How does a small helical protein grip a sheet whose greasy patches are ringed with charge? This site on a TF-B3 domain-containing protein from the mimosoid clade mixes aromatic and aliphatic side chains with acids, arginines and exposed backbone. A binder has to cover the nonpolar parts while offering partners to any polar groups it takes away from water.

The target sequence: MDPHDPWGVLSLSLTLYDDLWRVKKVLTEDDTSIKNGLVLRKKVVAEMLLPVLGENDERDAQTADGAELWFWDIDTQSLHQLFLKKEASSGPYKITRRWNQEFNKRRKLQANDEIGLQWDRDNVHFNFSVIKRAD

The starting minibinder, 78 residues long: SDEELLEILALFLSGREEEANERAVAFMERRLNESREEDGDEDAPPFDPNSPKSRYYAVTHAYRKGKVLAKRAIAEQQ

All structures and binding outcomes here were computed, with no affinity measurements behind them. A script chose the mutations and applied each set to the best design so far.

## Trial 1: G40D

Binder G40, a loop residue with no lasting target contact, became aspartate. Predicted affinity decreased. D40 only grazed target Q101, but the binder shifted, and its R31 lost both a salt bridge to target E102 and a hydrogen bond to the target backbone at L79.

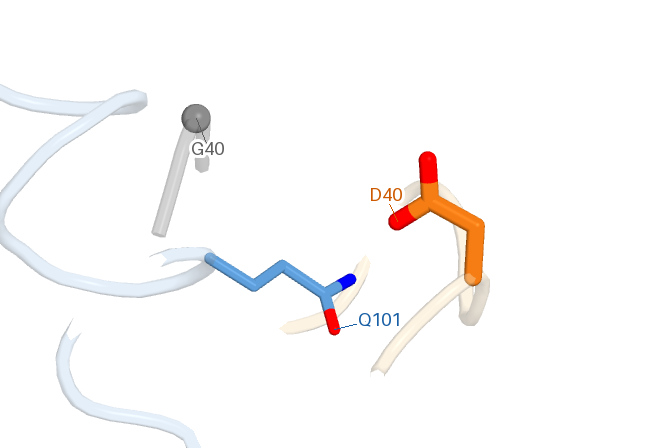
G40D near target Q101, with the old binder overlaid on the new pose, the old residue in gray, the new in orange and the target in blue. Only one of the repeated predictions is pictured each time, with dashes for its possible hydrogen bonds; a bond that most other predictions lack is treated as absent in the text.

## Trial 2: G40H

The same glycine was changed to histidine. This variant was also predicted to bind worse. H40 found no steady partner, the binder moved, and its R31 lost the same interactions. Similar results from such different side chains suggest that the loop relied on glycine's backbone freedom.

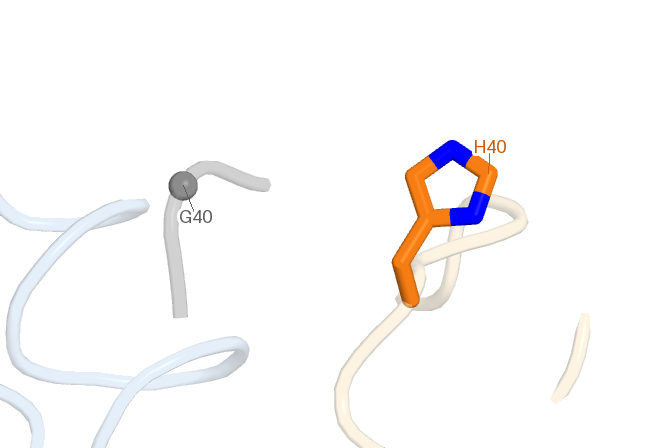
G40H, with the old binder overlaid on the new pose and no target residue near enough to draw.

## Trial 3: R72D

On the binder's third helix, R72 brushed target Q77, and aspartate reversed its charge. Predicted binding was about the same, so the starting design stayed. D72 made no persistent contact, consistent with a position at the rim of the interface.

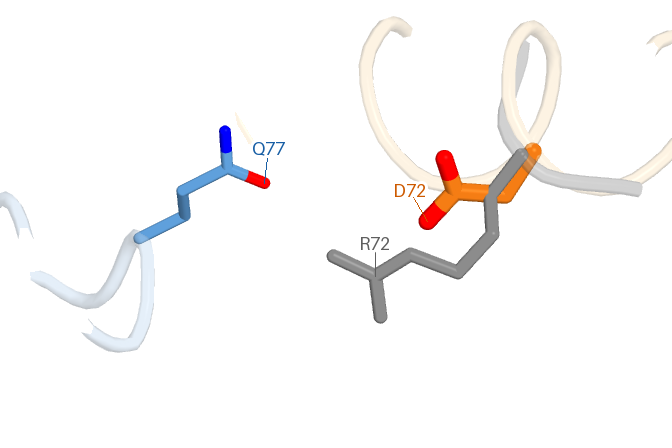
R72D beside target Q77.

## Trial 4: L32K

Lysine replaced L32 on the binder's second helix, which lay against target Q81 and R98 and hydrogen-bonded to R98 through its backbone. The result was a predicted loss. The binder docked differently, with K32 against target D65 and F83 and its backbone bonded to target R97. A positive charge was probably unwelcome in the original spot beside an arginine.

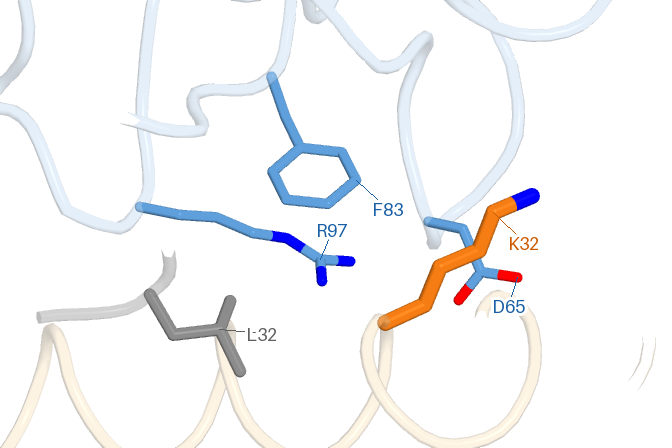
L32K with target D65, F83 and R97, the old binder overlaid on the new pose.

## Trial 5: Y57L

Binder Y57, on the third helix, covered target W70, L79 and V124 and hydrogen-bonded to the V124 backbone. With leucine there, predicted affinity fell. L57 touched target W70, L79 and H125 but lacked the hydrogen bond, and binder Y56 lost its own bond to the target N123 backbone. Nonpolar contact alone apparently could not replace a ring carrying a hydroxyl.

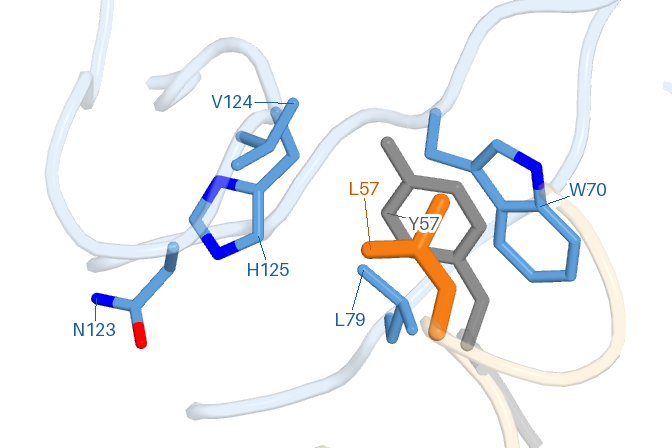
Y57L among target W70, L79, N123, V124 and H125.

## Trial 6: L13Y, K53A, K71S and I74M

Of the binder residues mutated here, only K53 on the third helix engaged the target. It formed a salt bridge with target D57, rested on target E68 and bonded to that residue's backbone. The predicted loss was large. A53 scarcely reached target E68, and the binder shifted, breaking its R31 contacts. Removing a lysine from this acidic patch is a plausible cause, though it was not tested alone.

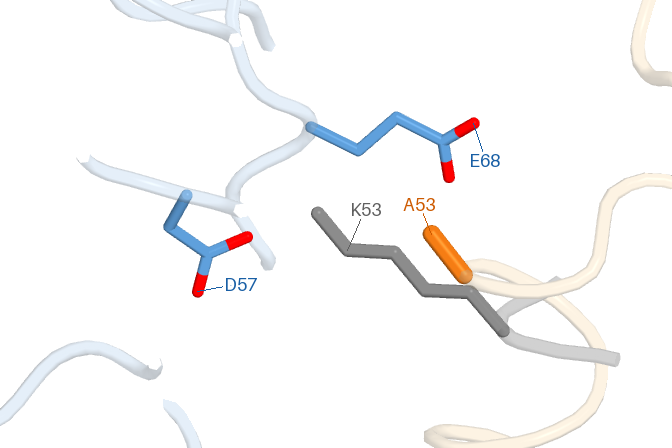
K53A with target D57 and E68.

## Trial 7: D2E, L32Y, E42D and Y57R

Binder D2 and E42 had no regular partners, whereas L32 met target Q81 and R98, and Y57 covered the patch around target W70. The variant was predicted to bind far worse. No reliable bound arrangement emerged, so new contacts could not be read. Crowding at position 32 or charge on the nonpolar patch may have contributed.

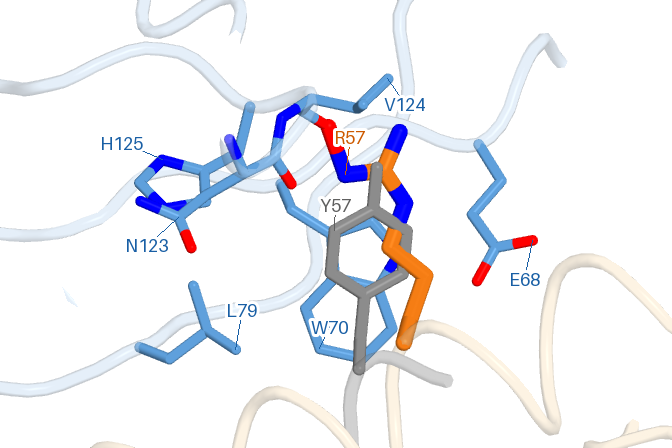
Y57R with target E68, W70, L79, N123, V124 and H125.

## Trial 8: S35R, Y57I and R64K

Alongside binder Y57, this trial changed loop residue S35, which hydrogen-bonded to target E102, and third-helix R64, which lay on target W72 and bonded to H125. Predicted affinity decreased. In a shifted pose, binder R35 took over R31's links to target E102 and L79. Binder K64 turned to target N123, and I57 lacked tyrosine's hydrogen bond. That echoed Y57L, but the mutations' effects could not be separated.

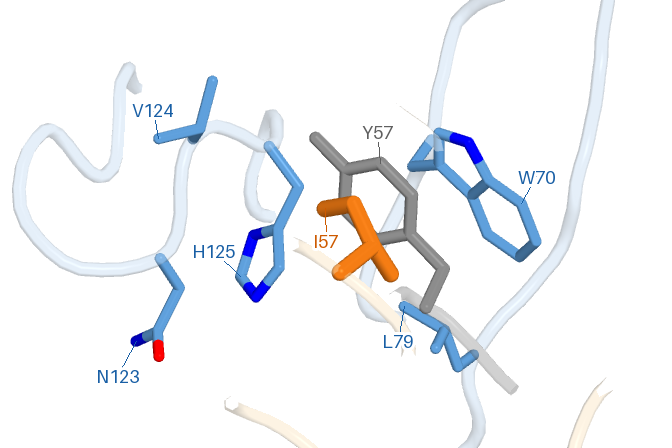
Y57I among target W70, L79, N123, V124 and H125.

## Trial 9: S54Q

Binder S54, early in the third helix, hydrogen-bonded to target E68. Changing it to glutamine brought a predicted gain, and this became the best design so far. Q54 kept the bond and also lay against E68, so its extra length probably added contact without sacrificing the polar pairing.

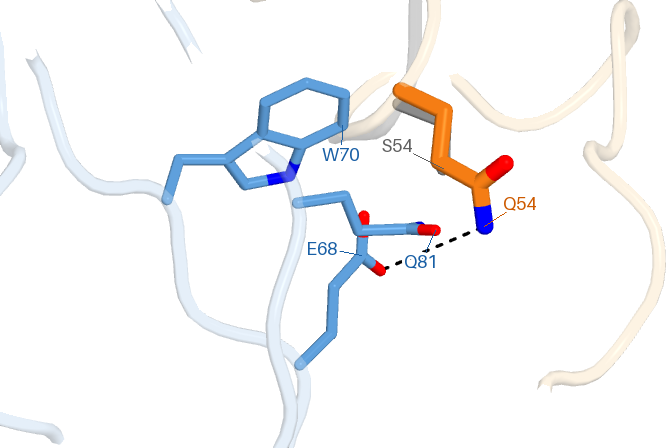
S54Q with target E68, W70 and Q81.

## Trial 10: L32D, E38R, K53E and K65G

Binder L32 sat against target Q81 and R98, E38 skimmed target Q101, K53 held target E68, and K65 bonded to the target backbone at T76 and Q77. Mutating them together sharply decreased predicted affinity, leaving no trustworthy pose. Possible reasons include losing leucine's packing and putting glutamate beside the target's acids.

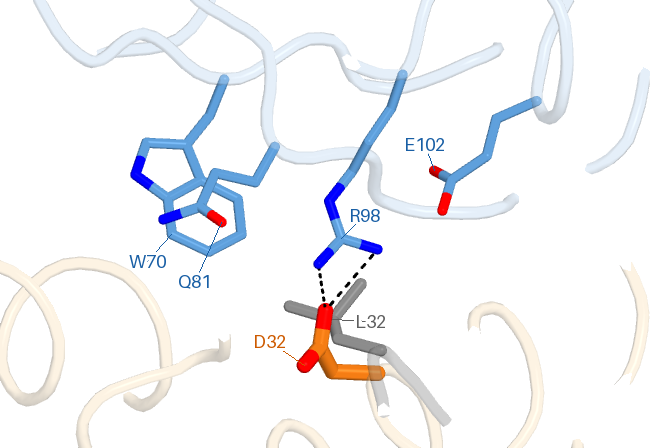
L32D with target W70, Q81, R98 and E102.

## Trial 11: T60M

Methionine replaced binder T60, a third-helix residue without a steady target partner. Predicted affinity was essentially unchanged, and the mutation was set aside. M60 reached target L79, N123 and H125, but losses elsewhere, including binder K65's bond to target T76, may have offset this.

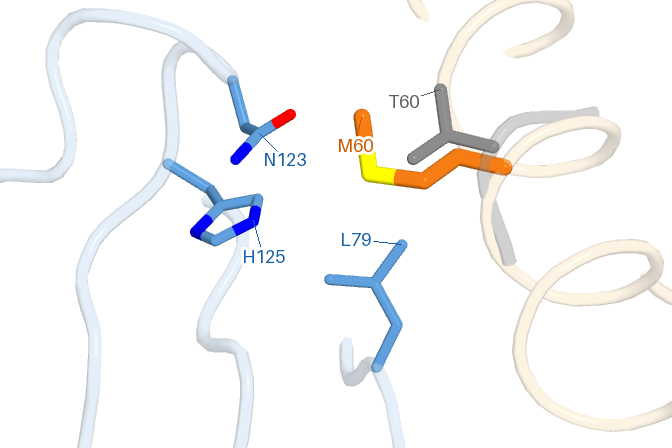
T60M with target L79, N123 and H125.

## Trial 12: M28I, A44W, K53W and Q54R

Binder M28 touched target W70, A44 lay against target R97 and R98, and K53 and Q54 both held target E68. Their replacement gave a large predicted loss. The binder could not be placed with confidence, so contacts offered no explanation, though the bulky tryptophans may have been hard to accommodate.

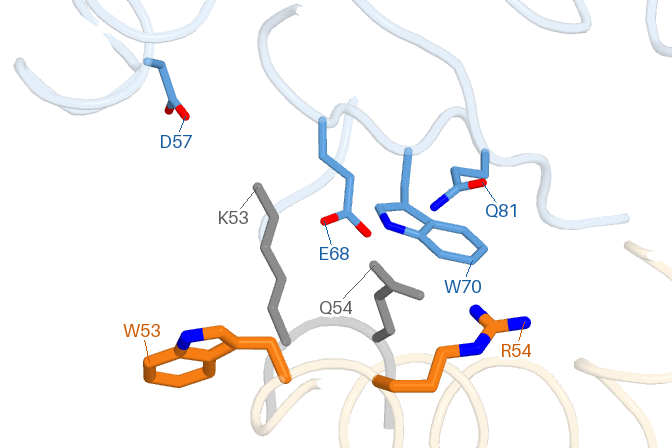
K53W and Q54R overlaid on the earlier design's pose, with target D57, E68, W70 and Q81.

## Trial 13: D41E, D43E, Y57M and R64W

In the binder's loop, D41 and D43 hydrogen-bonded to target R98 and R97 respectively, while its Y57 and R64 covered target W70 and W72. The mutated design was predicted to bind worse. Binder E43 kept its backbone bond, but E41 made only glancing contacts and W64 nothing lasting. M57 retained nonpolar packing without bonding to target V124. Lost hydrogen bonds likely contributed, although no single mutation could be blamed.

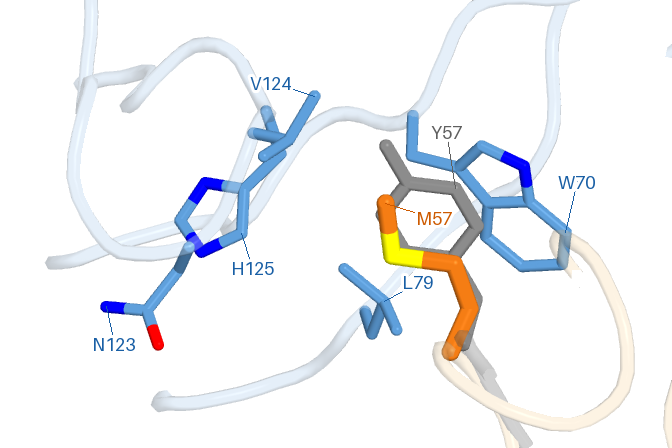
Y57M among target W70, L79, N123, V124 and H125.

## Trial 14: L9Y, E34R, R36E and T60M

Binder L9, E34 and T60 had no steady target contacts, and loop residue R36 just brushed target R98. Predicted affinity increased, and all four mutations were carried forward.

Binder E36 formed a salt bridge with target R98, and D41 gained contacts with target R98 and N100. M60 again met target L79, N123 and H125, while R34 grazed target Q101 and Y9 remained unengaged. Since T60M alone had made little difference, swapping repulsion for attraction at position 36 is an appealing explanation, but it was not isolated.

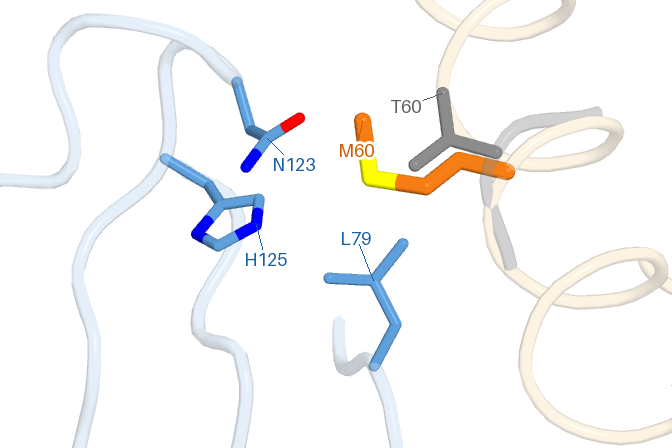
T60M against target L79, N123 and H125.

## Trial 15: R31N, L32E and A44S

Binder R31 linked to target L79, H80 and E102, L32 lay on target Q81 and R98, and A44 touched target F83 and R97. With these mutated, predicted affinity dropped steeply. The binder adopted another pose in which none of the new residues held the target. Removing a salt bridge and nonpolar packing together probably undid this side of the interface.

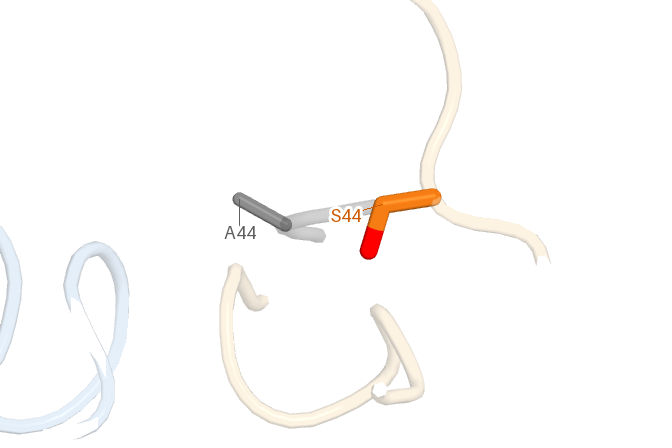
A44S, with the old binder overlaid on the new pose and no target residue close enough to show.

## Trial 16: L6I, A62G and K65R

Binder L6 and A62 had no persistent target contacts, and K65 by now only lightly touched target T76 and Q77. The variant was predicted to bind better, and all three mutations were kept. R65 hydrogen-bonded to the backbone of both target residues, while I6 and G62 stayed out of the interface. Arginine's reach and multiple donors may explain the gain, though indirect effects of the other mutations remain possible.

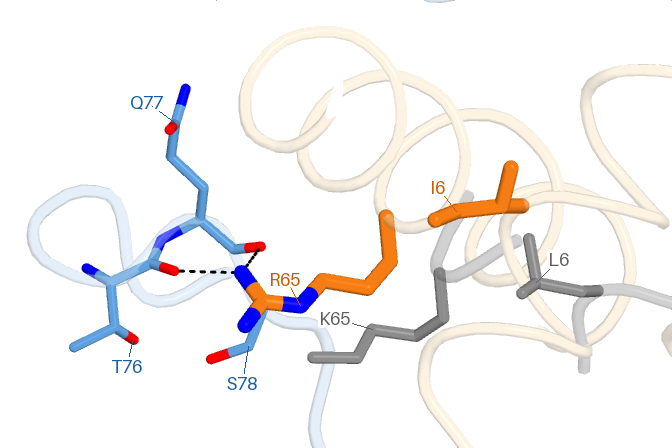
K65R and L6I, with target T76, Q77 and S78.

## The final design

The overall best came from trial 16 and carried L6I, L9Y, E34R, R36E, S54Q, T60M, A62G and K65R. It was predicted to bind far better than the start, with a confidently modelled interface.

Its sequence: SDEELIEIYALFLSGREEEANERAVAFMERRLNRSEEEDGDEDAPPFDPNSPKQRYYAVMHGYRRGKVLAKRAIAEQQ

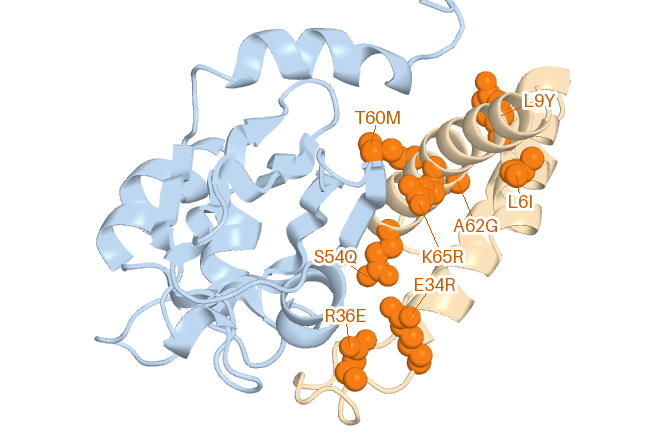
The final complex, with the target in pale blue, the binder in pale orange and side chains that differ from the start as orange spheres.

## What this target wants

At the centre, the predictions favored tyrosine at binder position 57, covering target W70 and L79 while bonding to the V124 backbone. Binder M28, M60 and H61 packed around it. On the second helix, they favored arginine at 31 facing target E102 and leucine at 32 against target Q81 and R98.

Around that core, the favored designs offered long polar side chains: binder K53 and Q54 for target E68, R64 for target W72 and H125, and R65 for the target backbone at T76 and Q77. An acidic binder loop, with glycine at 40, faced target R97 and R98.

Single mutations argued against aspartate or histidine at binder position 40, lysine at 32 and leucine at 57. With less certainty, because the mutations came in groups, the predictions also disfavored acids at 32 and removing the positive side chains at 31 and 53.